The target is a bacterial DUF4920 domain-containing protein.

Target sequence: MIKKSKWSNGLFNKVMVVLLILLTSTSCSSEGEKFGAPIDAKKGSAVTLNQIFINPAGYEGKNVIVESQAGQVCQTSGCWVMLTDGMNQLFVQFYSFTVRPPKGSTLRVQGVLKLQNKVPFLAGEGLEILR

Starting binder sequence: PPHTEEELFEEMERIMQNPEDEMIEKFREFIRRNAKNERVRRRLERILEKDVEEIRRKIKNPRLRKRALQTGMRAIMMLLLRQ

Here is the predicted structure of the unmutated complex.
Amino acid sequence: MIKKSKWSNGLFNKVMVVLLILLTSTSCSSEGEKFGAPIDAKKGSAVTLNQIFINPAGYEGKNVIVESQAGQVCQTSGCWVMLTDGMNQLFVQFYSFTVRPPKGSTLRVQGVLKLQNKVPFLAGEGLEILR
Amino acid sequence: PPHTEEELFEEMERIMQNPEDEMIEKFREFIRRNAKNERVRRRLERILEKDVEEIRRKIKNPRLRKRALQTGMRAIMMLLLRQ
Repeated sequence: MIKKSKWSNGLFNKVMVVLLILLTSTSCSSEGEKFGAPIDAKKGSAVTLNQIFINPAGYEGKNVIVESQAGQVCQTSGCWVMLTDGMNQLFVQFYSFTVRPPKGSTLRVQGVLKLQNKVPFLAGEGLEILR
Repeated sequence: PPHTEEELFEEMERIMQNPEDEMIEKFREFIRRNAKNERVRRRLERILEKDVEEIRRKIKNPRLRKRALQTGMRAIMMLLLRQ
């Protein structure tokens, strides 16, 4: 009869603890990280959320670069982030990468500005976490 | 009391995990629960039904169609937050 019904010397417990740590790990070092396509100022214009929200239609189809703070962040898959300047909120969707920036972090995001039912959103091509 | 903004986004994401038909029904219910009055509810439901009709007509690939529906639902969520 095999006597090892329990893991000896606590090795199983240490493996389980390591696995649990790996499963609960959060990205603590996201500052300075870059995602998707490199931001390219030749491709798009730097604009503020305020500029977009004064005349959203004027930016429809334009490639823009927005530097703003992360508001709500998709915790499930990292497929979207909300940009905010305290007065305006711009939804950013990602199609080719995922990211979960810390809420309140400063982001630089490049993409194409689109409208859905007159609501602006950014089709995000690339993102950089600045601080 | 109503849910926090974070809880509303979490609920929206849970709804979006469902198969397309169920996702649409649950999001319609989400509009009903969270619109502040009847005028807002009717407007947002009308936007949803218009999006569903147009997107199902124009996009036949199931994955692309669901993604387009989700984009429309996120836009409606932004309108709910500003109601």

Every structure and binding outcome here is a computer prediction, with nothing measured.

## Design 1: position 75

Problem: What affinity change is expected from A to V at binder position 75?

Solution: A predicted increase. In helix 4, A75 rests against the target's Q116 and V119. Valine also reaches F121, probably filling this largely hydrophobic patch better. Although binder D51 loses its hydrogen bond to target Q116, and binder R67 leaves target Y95, this design becomes the template, the base for further substitutions.

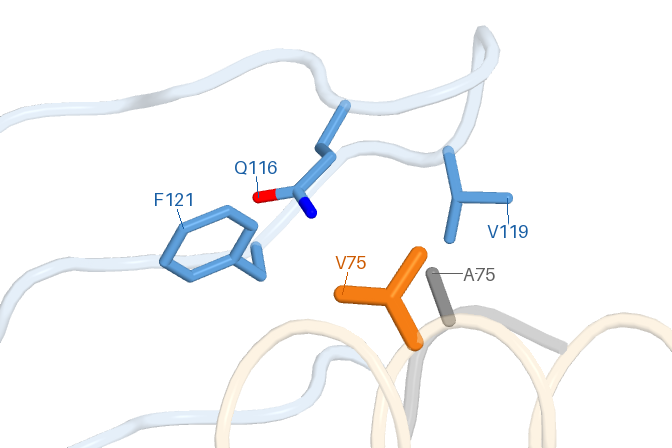
A to V at position 75, with the old side chain gray, the new one orange, and target Q116, V119 and F121 blue. Dashes in these pictures mark polar contacts in a single prediction; the text goes by what most predictions agree on, which may be fewer bonds.

## Design 2: positions 5 and 13

Problem: Is E to Y at position 5, with E to K at 13, beneficial, detrimental or neutral?

Solution: Highly detrimental, by prediction, with no reliable binding mode. In helix 1, E5 only grazes target Q72 and Q89, while E13 touches target C74 and hydrogen-bonds to W80. Lysine cannot accept that bond, but either substitution could be responsible.

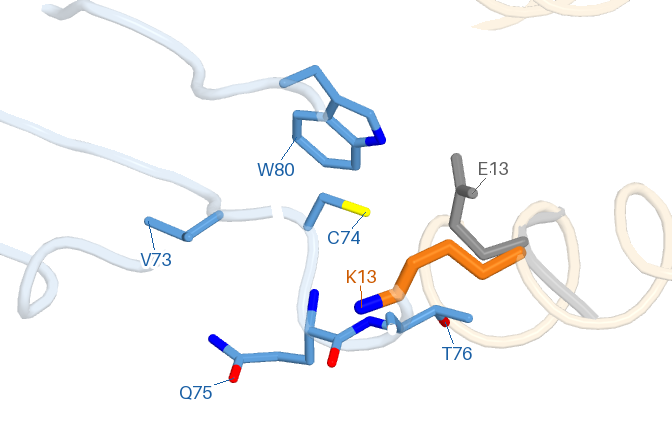
E to K at position 13, overlaid on the earlier pose, near target C74, T76 and W80.

## Design 3: position 75

Problem: Would V to Q at position 75 bind better or worse than the template?

Solution: Far worse, the model predicts, and it finds no convincing complex. Glutamine is longer and polar, likely a poor fit where valine nestles against target V119 and F121.

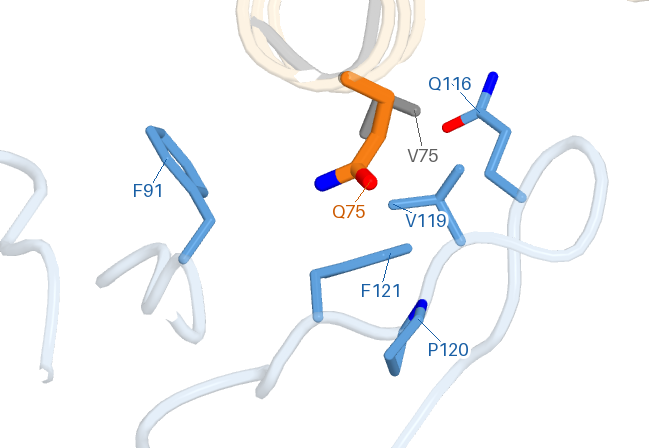
V to Q at position 75, near target F91, Q116, V119 and F121.

## Design 4: position 5

Problem: Does E to S at position 5 hold the target more firmly?

Solution: No, about as firmly in the prediction. Serine still brushes target Q72, and binder E6 now leans on that residue. The glutamate seems dispensable, but the template keeps it.

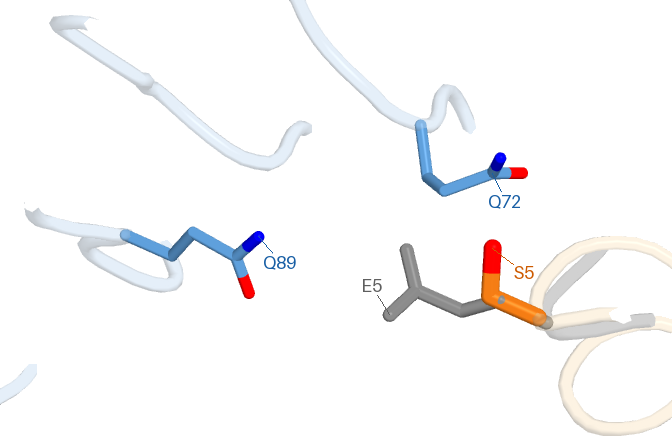
E to S at position 5, near target Q72 and Q89.

## Design 5: position 79

Problem: Does V in place of L at position 79 strengthen, weaken or preserve binding?

Solution: It greatly weakens predicted binding. L79, in helix 4, sits against target V119, which the shorter valine scarcely reaches. Binder D51 regains its bond to target Q116, but that apparently cannot replace the hydrophobic contact.

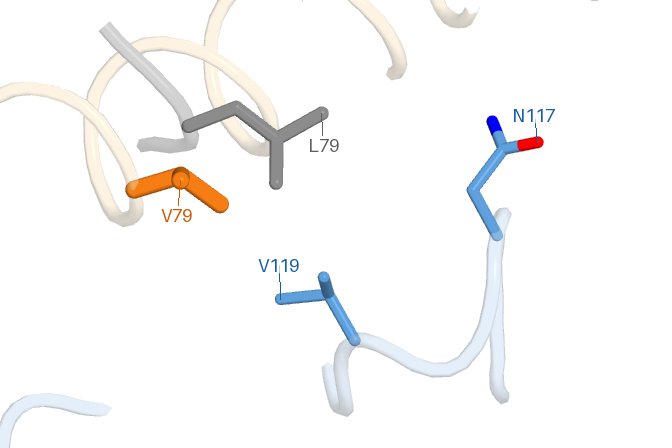
L to V at position 79, near target N117 and V119.

## Design 6: positions 12 and 71

Problem: How do M to F at position 12 and T to Y at 71 affect affinity?

Solution: Predicted affinity falls sharply, and no dependable pose emerges. M12 in helix 1 skims target W80, while T71 in helix 4 hydrogen-bonds to target Q93 and touches F121. Either new ring might crowd the interface.

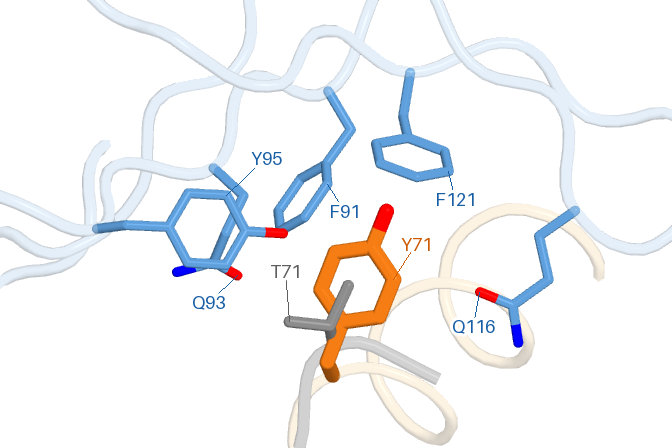
T to Y at position 71, near target Q93, Y95 and F121.

## Design 7: position 51

Problem: What affinity change is expected from D to W at position 51?

Solution: A large predicted decrease. D51, in helix 3, hydrogen-bonds to N117 on a target loop. Tryptophan gives this up and lies against target Q116, while binder E5 gains a bond to target Q72. The polar loop seems to prefer a small hydrogen-bonding partner.

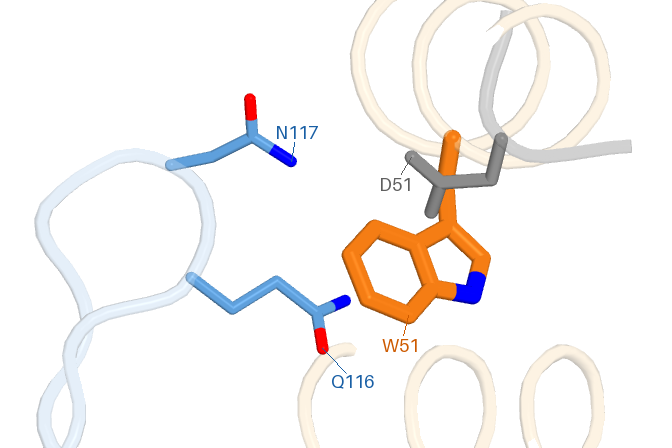
D to W at position 51, near target Q116 and N117.

## Design 8: position 76

Problem: Is I to L at position 76 beneficial, detrimental or neutral?

Solution: Beneficial, by prediction, so L76 joins the template. Neither side chain at this helix 4 position keeps in touch with the target, and binder V75 loses contact with target Q116. The contacts do not explain the gain, though leucine generally suits helices better.

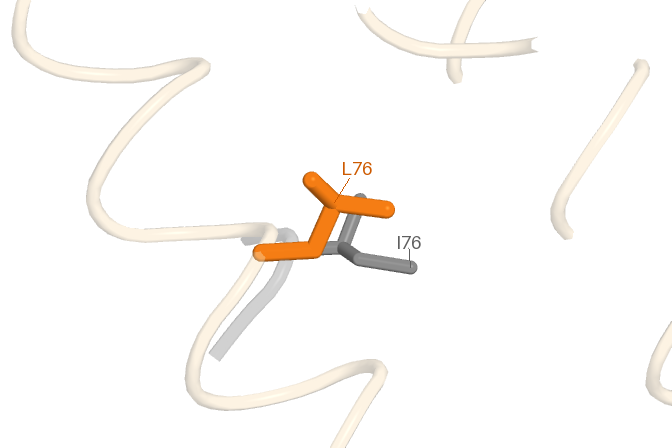
I to L at position 76, with no target residue close enough to draw.

## Design 9: position 6

Problem: Would E to S at position 6 bind better or worse than the template?

Solution: Neither, as predicted binding is about the same. Both side chains only graze target Q72 from helix 1, suggesting little depends on them. The template keeps E6.

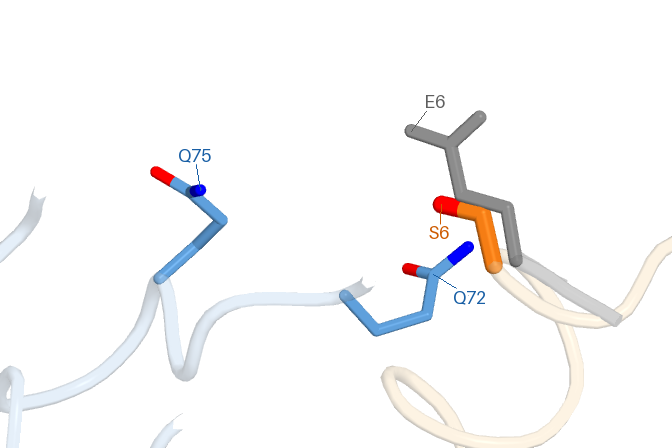
E to S at position 6, near target Q72 and Q75.

## Design 10: position 12

Problem: Does M to L at position 12 hold the target more firmly?

Solution: No, much less firmly in the prediction. Methionine's light touch on target W80 disappears, while binder V75 regains target Q116. Such small changes hardly explain the drop; perhaps methionine's flexible, unbranched chain helps seat helix 1.

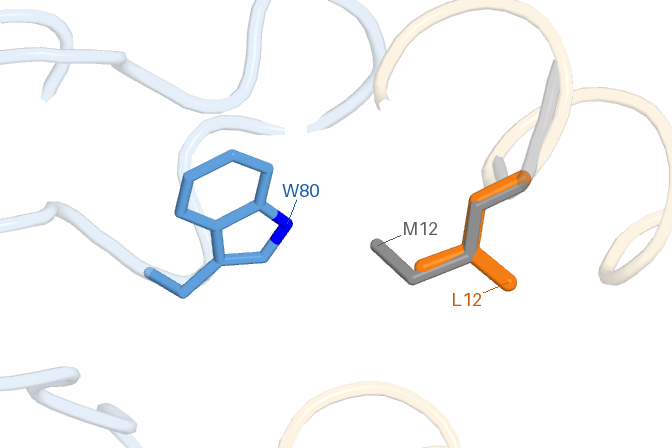
M to L at position 12, near target W80.

## Design 11: positions 71 and 79

Problem: Does T to Q at position 71, with L to R at 79, strengthen, weaken or preserve binding?

Solution: It greatly weakens predicted binding, and the binder docks differently. Q71 still bonds to target Q93, adds a bond to the F94 backbone, and meets C79 and Y95 instead of F121. Binder R79 loses target V119. That loss echoes design 5, though the two substitutions cannot be separated here.

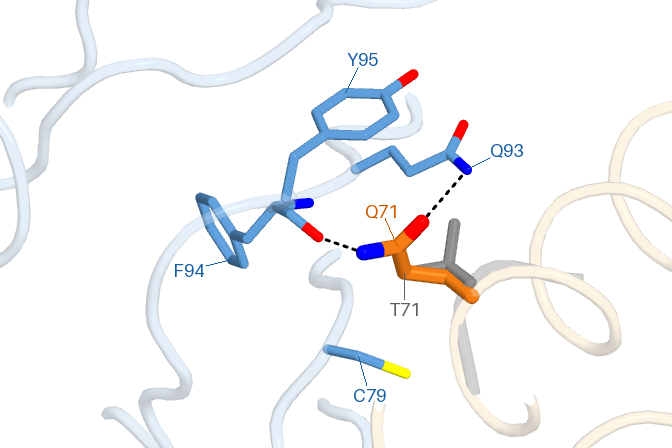
T to Q at position 71, with the old binder overlaid on the new pose, near target C79, Q93, F94 and Y95.

## Design 12: positions 13 and 17

Problem: How do E to R at position 13 and Q to N at 17 affect affinity?

Solution: Predicted affinity drops steeply, with no trustworthy pose. Q17, in helix 1, only brushes target T76. Arginine cannot accept E13's hydrogen bond from target W80, making it the likelier, though unproven, cause.

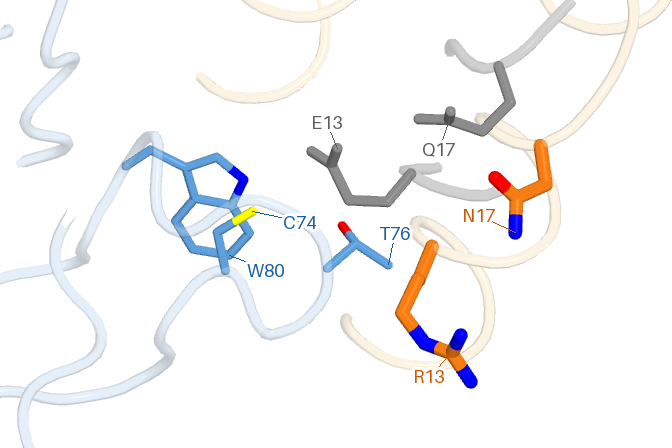
E to R at position 13 and Q to N at 17, near target C74, T76 and W80.

## Design 13: positions 74 and 82

Problem: What affinity change is expected from R to E at position 74 and R to Y at 82?

Solution: A large predicted decrease. In helix 4, E74 still lies against target W80 and F91, but bonds to W80 instead of Q93. Y82 touches target Q89 without arginine's hydrogen bond. Either loss may matter, despite added contacts from binder E13 and V75.

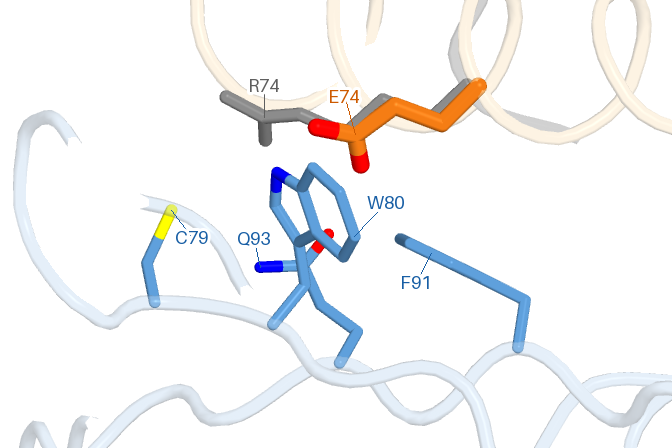
R to E at position 74, near target W80, F91 and Q93.

## Design 14: positions 5 and 79

Problem: Is E to K at position 5, with L to W at 79, beneficial, detrimental or neutral?

Solution: Strongly detrimental, by prediction, leaving no credible complex. Tryptophan may be too bulky for leucine's place against target V119. Position 5 tolerates serine, but lysine's charge reversal could also contribute.

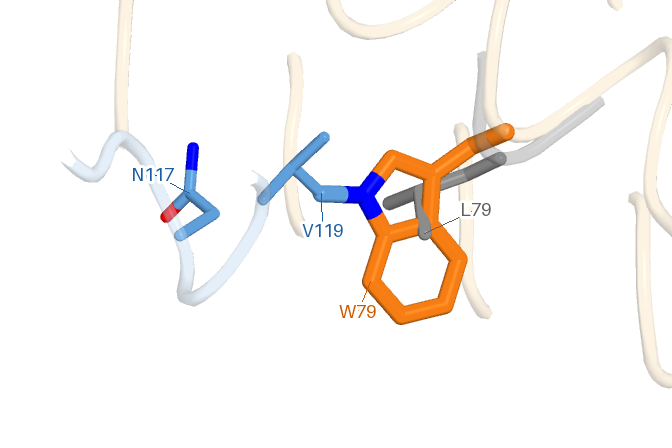
L to W at position 79, near target N117 and V119.

## Design 15: positions 13 and 75

Problem: Would E to Y at position 13, with V to M at 75, bind better or worse than the template?

Solution: Far worse, the model predicts, without settling on a pose. The pair replaces both the carboxylate bonded to target W80 and the compact valine against target F91, V119 and F121. Either larger side chain could be disruptive.

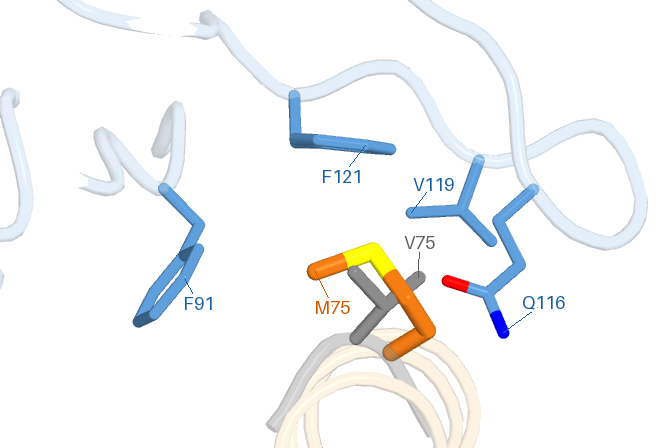
V to M at position 75, near target F91, V119 and F121.

## Design 16: positions 27 and 47

Problem: Do F to Y at position 27 and I to L at 47 hold the target more firmly?

Solution: Yes, more firmly in the prediction, and both enter the template. Position 27, in helix 2, has no lasting target contact either way. In helix 3, L47 rests against target N117 as isoleucine does. The contacts reveal neither why the pair helps nor which substitution matters.

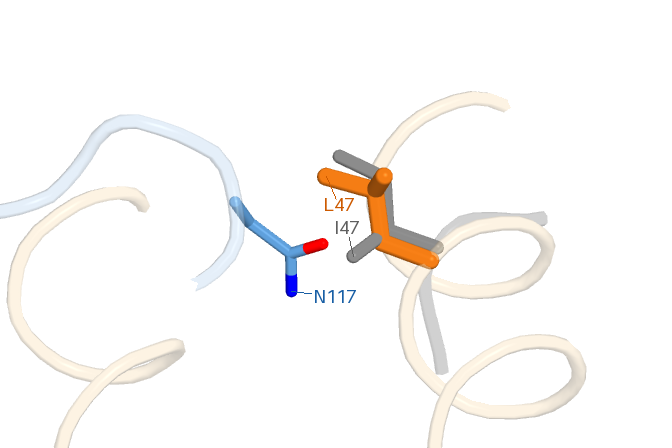
I to L at position 47, near target N117.

## Design 17: positions 68 and 72

Problem: Does A to E at position 68, with G to S at 72, strengthen, weaken or preserve binding?

Solution: It roughly preserves predicted binding. In helix 4, position 68 stays clear of the target, while S72 hydrogen-bonds to target Q116, which glycine only skims. Binder R67 also regains target Y95. The new bonding may merely replace bonds to water, and the template stands.

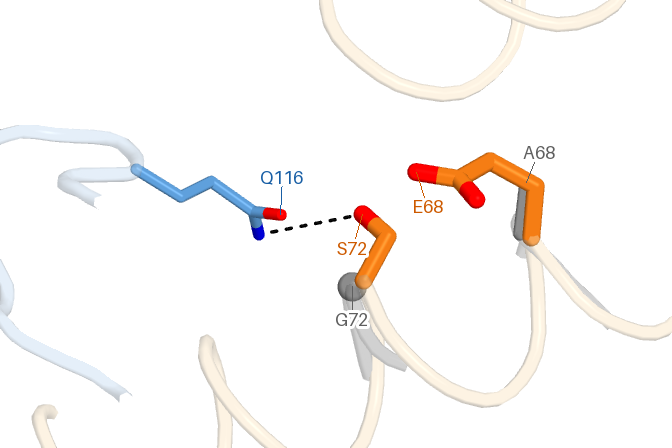
G to S at position 72 and A to E at 68, with target Q116.

## Design 18: positions 3 and 18

Problem: How do H to L at position 3 and N to Y at 18 affect affinity?

Solution: Predicted affinity hardly moves, probably because neither loop position engages the target, before or after. Neither substitution is kept.

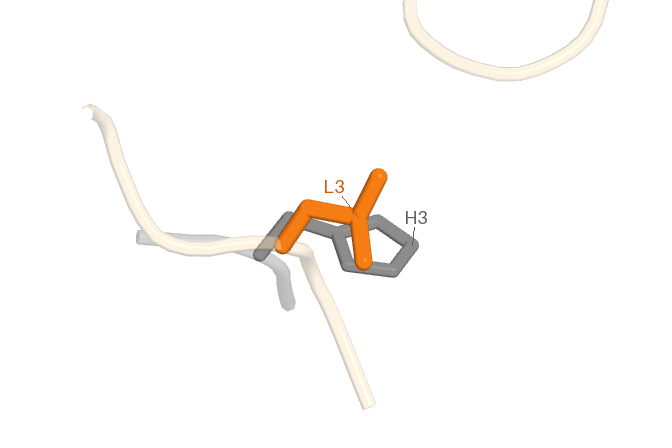
H to L at position 3, with no target residue close enough to draw.

## Design 19: position 13

Problem: What affinity change is expected from E to I at position 13?

Solution: A large predicted decrease. Isoleucine cannot hydrogen-bond to target W80 and scarcely touches it, and binder K50 loses its bond to target N117. This lone substitution supports the inference that glutamate's bond to W80 matters.

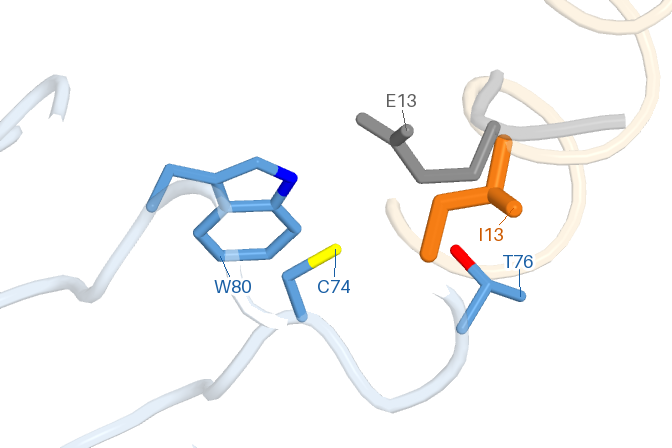
E to I at position 13, near target C74, T76 and W80.

## What the predictions favor

Design 16 is the best overall, predicted to bind far better than the start, with a confidently modelled interface. It carries F to Y at position 27, I to L at 47, A to V at 75 and I to L at 76.

Final binder sequence: PPHTEEELFEEMERIMQNPEDEMIEKYREFIRRNAKNERVRRRLERLLEKDVEEIRRKIKNPRLRKRALQTGMRVLMMLLLRQ

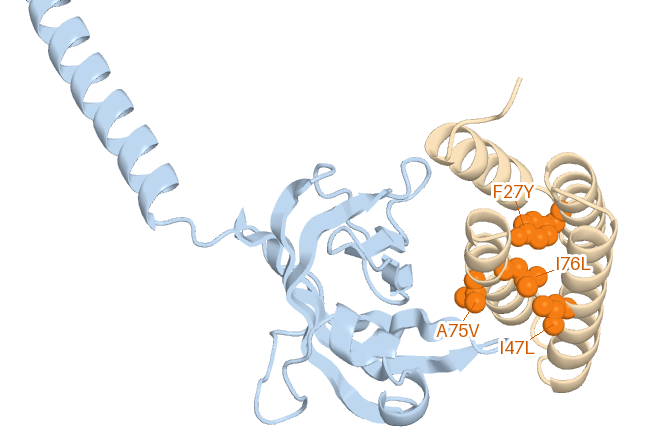
The final complex, with the target pale blue, the binder pale orange and side chains that differ from the start as orange spheres.

The predictions favor well-fitted hydrophobic side chains against the target's strands. Binder position 75 does best with compact valine against target F91, V119 and F121, and position 79 with leucine, long enough to reach V119. Binder F9 and M78, never varied, cover the area around target M82.

Around this core, they favor hydrogen-bonding partners: binder E13 for target W80, and binder D51 for target Q116 and N117. Binder T71 and R74 both bond to target Q93 and look worth keeping, although they are only changed in pairs. Binder M12 also matters despite its faint contact.

Avoid glutamine at binder position 75, a shorter side chain at 79, leucine at 12, tryptophan at 51 and losing the carboxylate at 13. Peripheral positions 5 and 6 accept serine, and conservative substitutions with little or no new target contact can still improve predicted binding.